# An antibody Fv against a DUF1905 protein

The target is a DUF1905 domain-containing protein from the Patescibacteria group, possibly just one domain of it. The site spans several strands and loops, mixing aromatic side chains with basic ones.

Target sequence: MKVFAIHGKVWKYEGPAGWYFVYVDKKISEKLREEKSAKRVAWGYIQIRAKVGKTSWDTTVFPTKEGPYLLAIKASVRKKEGIDEGDTVRVACTLL

Starting heavy and light chains: VH: QVQLQESGPGLVKPSETLSLTCTVSGSSISGYDWHWVRQPPGKGLEGLGVILSDGSTDYNSALMSRVTISKDNSKSQVSLKMSSLTAADTAVYYCARISYTEGDIVWGQGTTVTVSS VL: DIQMTQSPSSLSASLGDRVTISCSASQGGLNPVNWYQQKPDGTVKLLIYYDIMLKSGVPSRFSGSGSGTDYTLTISSLQPEDIATYYCQQGYDYVMTFGGGTKLEIK

Numbering runs sequentially along each chain. Every structure and binding effect here is a model's prediction, with no experiment behind it. Each mutant is compared with the reference, the best design so far. The first reference is the starting design, which has no reliable binding pose.

## CDR-H1, CDR-H3 and CDR-L3

Problem: Predicted binding after heavy-chain D33->E, in CDR-H1?

Solution: Up, and this mutant becomes the reference. Where the aspartate has no dependable placement, the glutamate grazes target W43 and G44. It keeps the charge and adds a methylene, so extra reach may help, though such faint contact explains little.

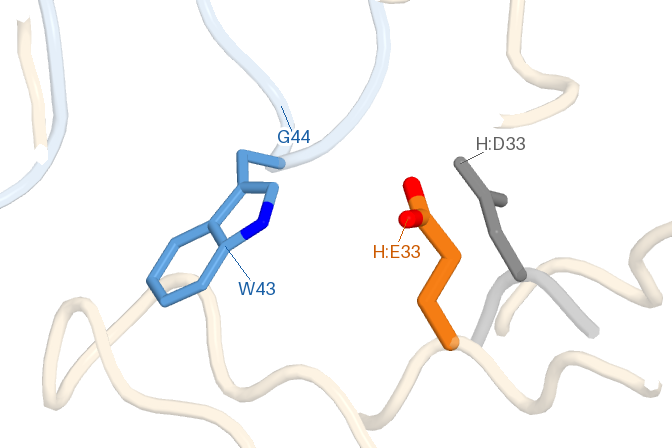
Heavy-chain D33->E near target W43 and G44, with the old side chain gray, the new one orange and target residues blue. Dashes in these pictures mark polar contacts in a single prediction; the text follows the consensus of the predictions, so the two can differ.

Problem: Does light-chain Y94->P, in CDR-L3, make the modelled binder stickier?

Solution: No, less sticky, so the reference stays. The tyrosine lies against target R40, while the proline mutant has no trustworthy pose. An aromatic face suits arginine's flat guanidinium group, and at this stage the interface may depend on that contact.

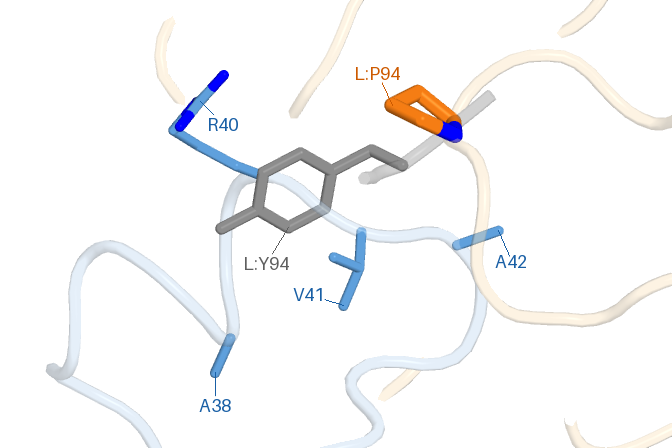
Light-chain Y94->P beside target R40, V41 and A42.

Problem: Is heavy-chain T101->E, in CDR-H3, predicted to strengthen or weaken binding?

Solution: Predicted to weaken it, and the swap is dropped. The threonine forms a backbone-to-backbone hydrogen bond with target K65; with glutamate, the pose becomes uncertain. An acid near a lysine looks attractive, but this contact belongs to the main chain, whose shape the swap may disturb.

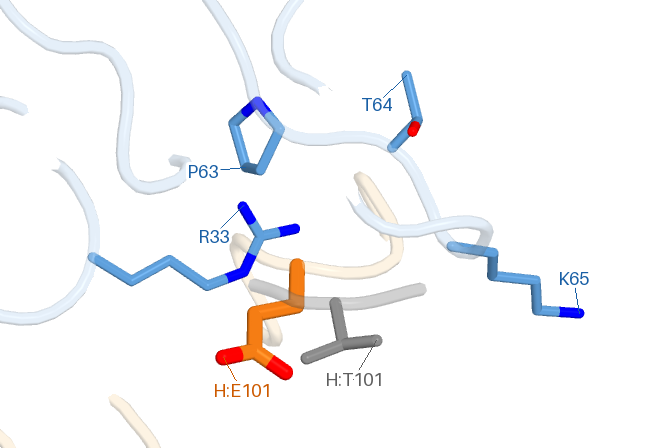
Heavy-chain T101->E with target R33, P63, T64 and K65.

Problem: Computed binding after heavy-chain G103->Q with light-chain G91->I and Y94->P?

Solution: Up, and all three swaps enter the reference. Heavy-chain G103 only brushes target W43 and P63, whereas glutamine hydrogen-bonds to the W43 backbone and to Y45, and rests on P63. Light-chain G91 skims target V41 and A42, whereas isoleucine packs against A42, W43 and Y45. Light-chain P94 trades the tyrosine's packing for a faint touch on target R40 and A42.

Elsewhere, light-chain N31, P32 and N34 lose their contacts with target Q47, T60 and W43, respectively. Filling the space beside two glycines plausibly outweighs these losses, but no swap can be credited alone. The proline that hurts by itself is at least tolerated in this company.

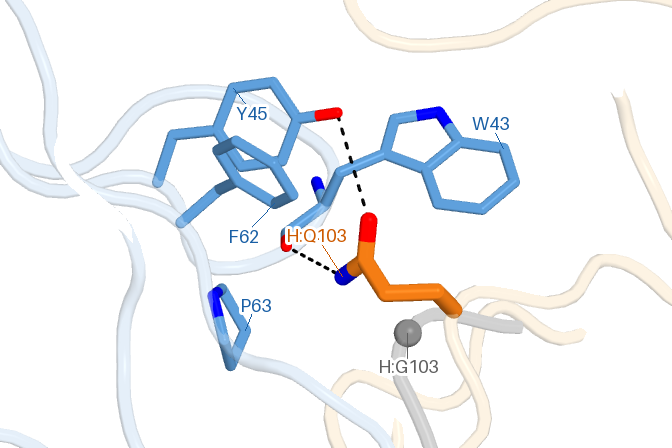
Heavy-chain G103->Q among target W43, Y45, F62 and P63.

Problem: Do heavy-chain T101->I and Q103->E, with light-chain Y92->L, make the binder stickier in the model?

Solution: No, far less sticky, and the reference stands. No credible pose remains. In the reference, heavy-chain T101 bonds to the target K65 backbone, heavy-chain Q103 to target W43 and Y45, and light-chain Y92 to target K39. Glutamate lacks glutamine's hydrogen-bond donor and leucine lacks tyrosine's hydroxyl, so lost polar contacts are a plausible cause.

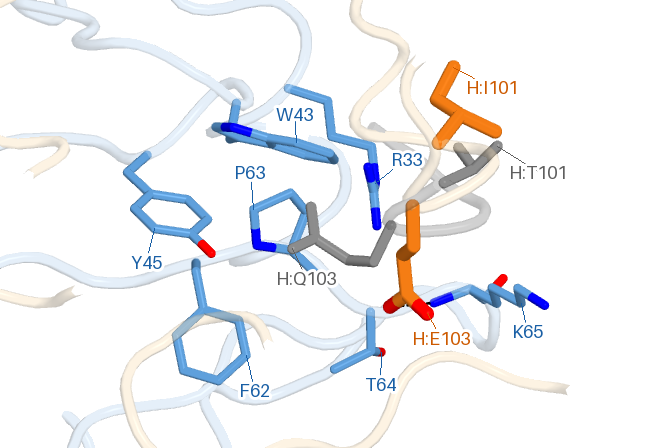
Heavy-chain Q103->E and T101->I with target W43, Y45, P63 and K65.

Problem: Should we expect light-chain V95->P, in CDR-L3, to strengthen or weaken binding?

Solution: It is predicted to strengthen it, and the swap is kept. Neither valine nor proline holds a lasting contact with the target. Yet heavy-chain L52 and light-chain M96 now meet target A42, and heavy-chain Y100 meets target P63. Proline restricts the backbone, so it may fix the loop in a shape that seats other residues better.

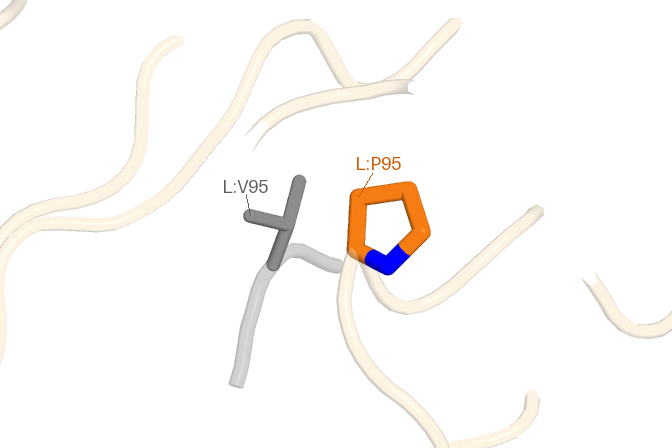
Light-chain V95->P, with no target residue near enough to draw.

Problem: Predicted binding after heavy-chain I98->M, in CDR-H3?

Solution: Down, so isoleucine stays. It packs against target W43, and methionine reaches both W43 and A42. Light-chain Y49 also gains W43, and heavy-chain E102 and Q103 gain target K65. However, heavy-chain T101 loses its backbone bond to K65, and Q103 its bond to target Y45. The longer, more flexible side chain seems to shift the loop at the cost of well-placed hydrogen bonds.

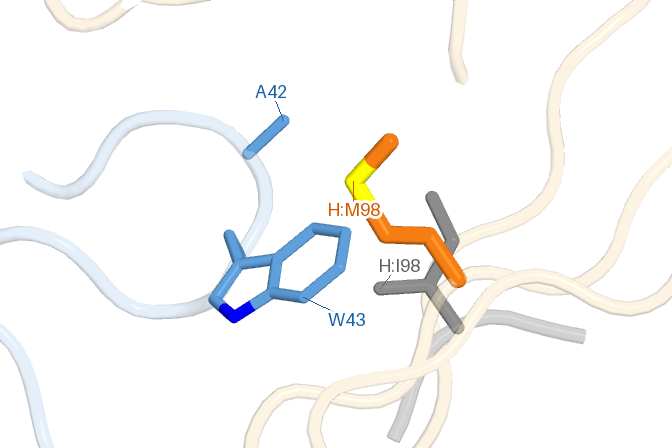
Heavy-chain I98->M beside target A42 and W43.

## CDR-L2, CDR-H2 and the base of CDR-H3

Problem: Do heavy-chain I105->D and light-chain I52->E and M53->I make the modelled binder stickier?

Solution: No, much less sticky; the pose is unresolved and none is kept. Heavy-chain I105 normally leans on target W43. In CDR-L2, I52 covers target Y13, A17, W19 and F21, and M53 covers Y13, F21 and F62. Putting two acids against these largely nonpolar surfaces probably costs too much lost hydration, although the three swaps cannot be separated.

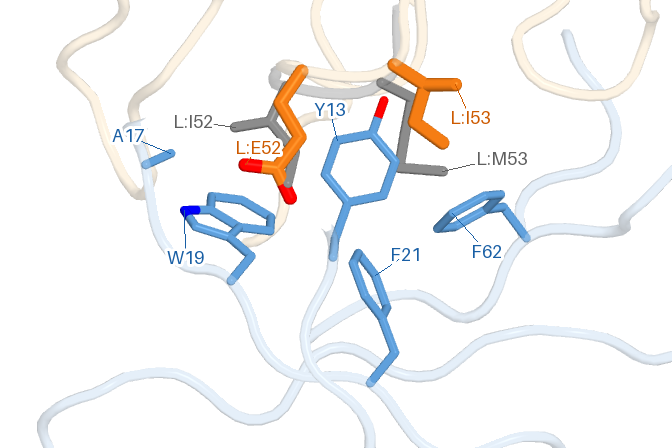
Light-chain I52->E and M53->I, laid onto the reference pose, with target Y13, W19, F21 and F62.

Problem: Is heavy-chain D104->T, in CDR-H3, predicted to strengthen or weaken binding?

Solution: Predicted to weaken it greatly, so it is discarded. The aspartate only grazes target W43, yet the threonine mutant has no reliable pose. That contact cannot explain the loss; the aspartate may instead support the loop's shape.

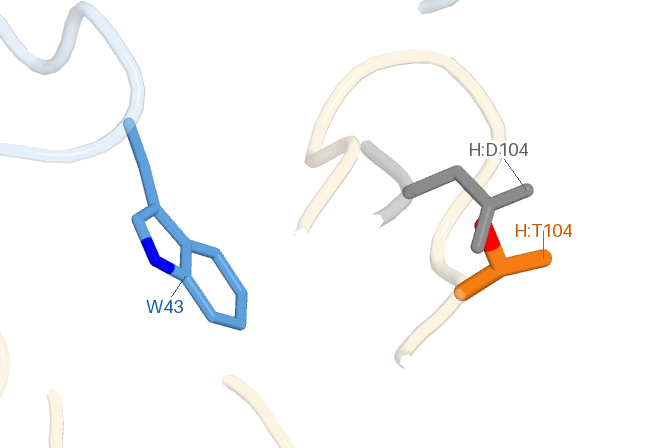
Heavy-chain D104->T near target W43.

Problem: Computed binding after heavy-chain L52->G, in CDR-H2?

Solution: Sharply down, and the reference holds. Leucine packs against target A42, while glycine leaves the complex without a settled pose. A small alanine lets a bulky nonpolar partner come close, and removing that partner likely opens a gap and loosens the loop.

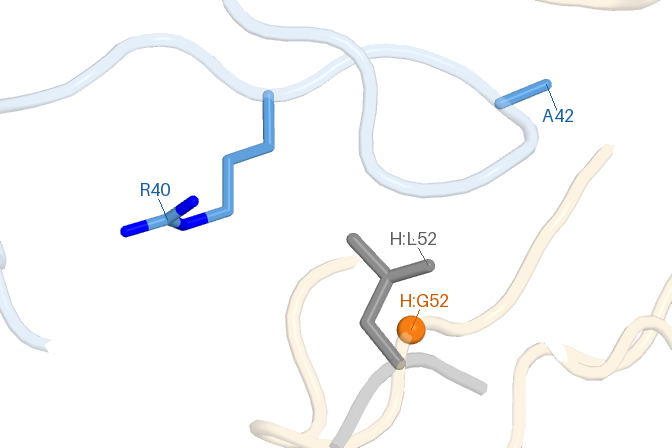
Heavy-chain L52->G beside target R40 and A42.

Problem: Does heavy-chain D104->T with light-chain I52->V make the binder stickier in the model?

Solution: No, far less sticky, and both are dropped. Threonine grazes target W43 just as aspartate does. The shorter valine keeps target Y13 and W19 but misses A17 and F21. Light-chain Y50 gains target A72 but loses a hydrogen bond to target T60, while heavy-chain T101 and Q103 lose theirs to target K65 and Y45. Since D104->T is very damaging alone, the valine's share is unknown.

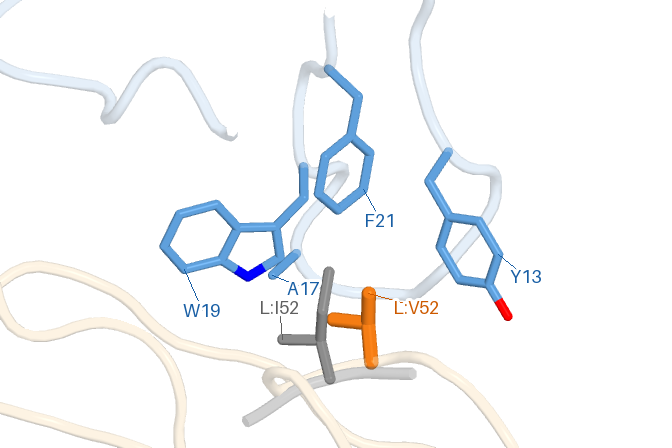
Light-chain I52->V with target Y13, A17, W19 and F21.

Problem: Are light-chain Y49->L, Y50->H and L54->T expected to strengthen or weaken binding?

Solution: Expected to weaken it severely, leaving the reference unchanged. The mutant has no dependable pose. Framework Y49 only skims target F62, and L54 bonds through its backbone to target Y13. Y50 does more, packing against target W19, Y45 and F62 and hydrogen-bonding to both the backbone and side chain of T60. A smaller histidine probably cannot do both jobs, though it is not tested alone.

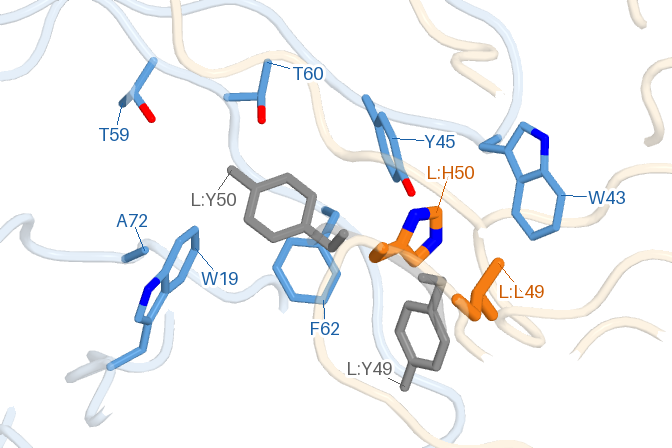
Light-chain Y50->H and Y49->L, laid onto the reference pose, with target W19, Y45, T60 and F62.

Problem: Predicted binding after light-chain L54->G, in CDR-L2?

Solution: Far down, so leucine remains. Its backbone hydrogen-bonds to target Y13, and glycine could in principle do the same, yet the pose becomes uncertain. The leucine side chain may brace the loop so that its backbone faces the target.

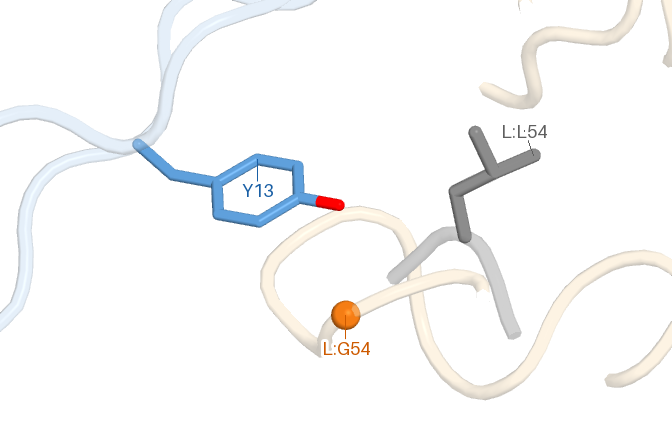
Light-chain L54->G, laid onto the reference pose, beside target Y13.

## Around target W43 and W19

Problem: Does heavy-chain Y100->K with light-chain D51->N make the modelled binder stickier?

Solution: Yes, stickier, and this mutant becomes the reference. Lysine keeps the tyrosine's packing on target W43 and G44 but gives up P63, against which heavy-chain Q103 now settles. Asparagine rests on target W19 as aspartate does. A neutral amide may suit that indole better, and lysine's long hydrocarbon stem can stand in for a ring, but neither swap is isolated.

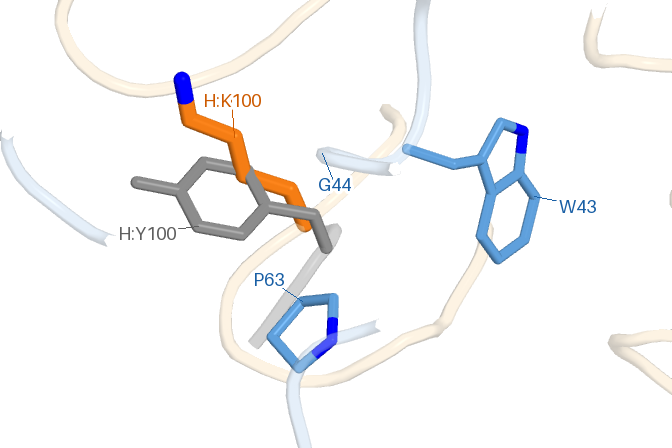
Heavy-chain Y100->K with target W43, G44 and P63.

Problem: Are heavy-chain E33->D and Q103->P, with light-chain I91->G, predicted to strengthen or weaken binding?

Solution: Predicted to weaken it greatly, and none is retained. In the reference, heavy-chain E33 packs on target A42, and both it and Q103 hydrogen-bond to the target W43 backbone. Here aspartate makes no stable contact, and proline merely brushes W43, losing P63 too. Light-chain G91 exchanges packing on target W43 and Y45 for a backbone bond to A42.

Light-chain N34 picks up W43, but heavy-chain L52 leaves A42, and heavy-chain K100 leaves W43 and G44 and sits near the like-charged target R40. Shrinking three side chains appears to loosen the grip on this whole loop.

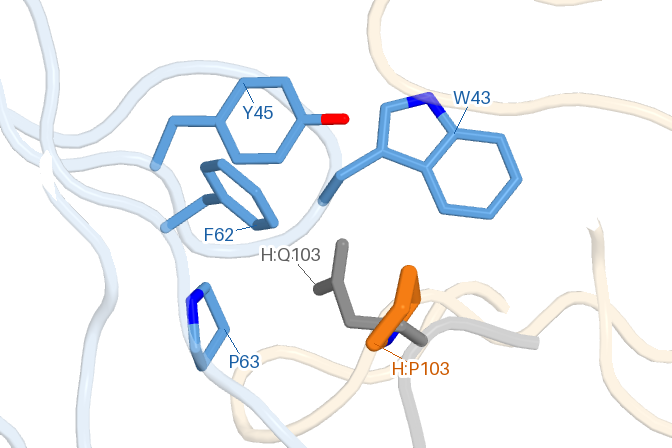
Heavy-chain Q103->P among target W43, Y45, F62 and P63.

Problem: Computed binding after heavy-chain E33->Q?

Solution: Down, so glutamate stays. Both residues pack against target A42 and hydrogen-bond to the W43 backbone, so the contacts do not explain the drop. A carboxylate may accept that bond more strongly, or better complement this basic stretch of the target.

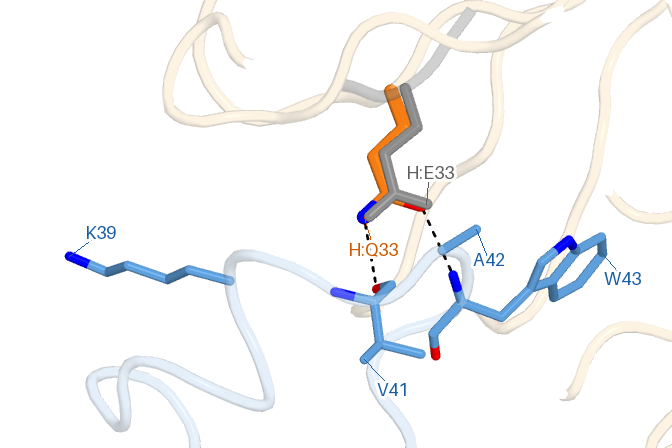
Heavy-chain E33->Q with target K39, V41, A42 and W43.

Problem: Does heavy-chain E33->D with heavy-chain I98->A make the binder stickier in the model?

Solution: No, much less sticky, and the reference stands. Aspartate preserves glutamate's contacts with target A42 and W43, and alanine, like isoleucine, touches W43. But heavy-chain Q103 trades its W43 bond and P63 packing for a bond to the target P63 backbone, and heavy-chain E102 stops packing on target K65. Light-chain Y49 and Y50 gain target W43 and F21, respectively. The two shorter side chains may let the interface slip into a poorer fit.

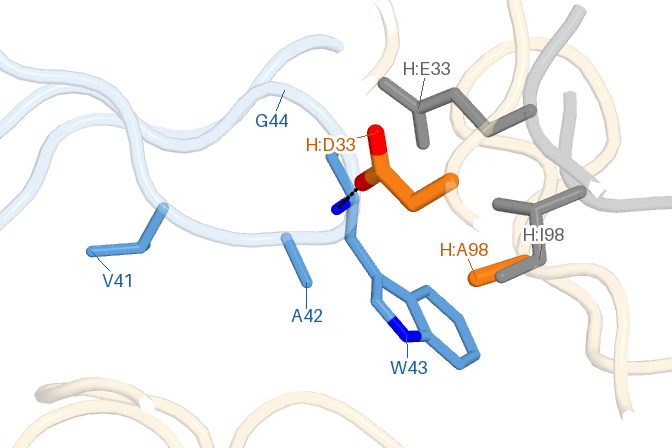
Heavy-chain E33->D and I98->A with target V41, A42, W43 and G44.

## What this target wants from a binder

The best design carries heavy-chain D33->E, Y100->K and G103->Q, and light-chain D51->N, G91->I, Y94->P and V95->P. It is predicted to bind far better than the start, with a confidently modelled interface.

Final sequences: VH: QVQLQESGPGLVKPSETLSLTCTVSGSSISGYEWHWVRQPPGKGLEGLGVILSDGSTDYNSALMSRVTISKDNSKSQVSLKMSSLTAADTAVYYCARISKTEQDIVWGQGTTVTVSS VL: DIQMTQSPSSLSASLGDRVTISCSASQGGLNPVNWYQQKPDGTVKLLIYYNIMLKSGVPSRFSGSGSGTDYTLTISSLQPEDIATYYCQQIYDPPMTFGGGTKLEIK

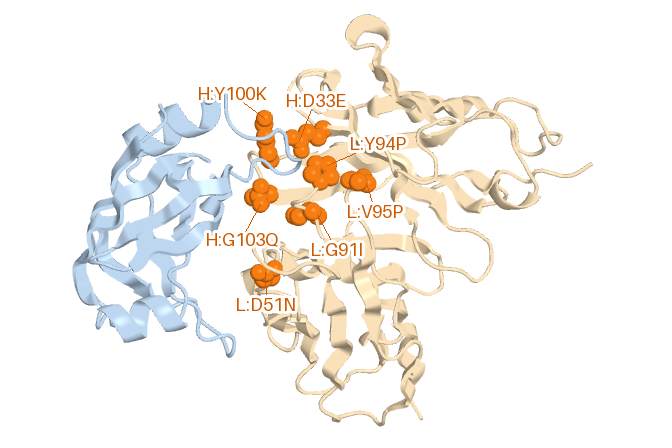
The whole final complex, target pale blue and binder pale orange, with side chains that differ from the start as orange spheres.

The predictions favor enclosing target A42 and W43 with substantial nonpolar side chains: heavy-chain L52, I98 and I105, the stem of heavy-chain K100, and light-chain I91 and M96. Long polar residues, heavy-chain E33 and Q103, bond to the W43 backbone, and at position 33 glutamate is preferred to both aspartate and glutamine.

On the aromatic patch of target Y13, W19, F21 and F62, the favored design places nonpolar light-chain I52 and M53 beside Y50, whose hydroxyl can bond to target T60. Light-chain Y92 hydrogen-bonds to target Q47, while heavy-chain E102 and light-chain D93 form salt bridges with target K65 and K39.

The predictions also favor residues that seem to shape the loops: light-chain P95 and L54, and heavy-chain T101 and D104. They argue against glycine at heavy-chain 52 or light-chain 54 and methionine at heavy-chain 98. Less directly, they warn against acids on the nonpolar surfaces and shorter side chains around target W43.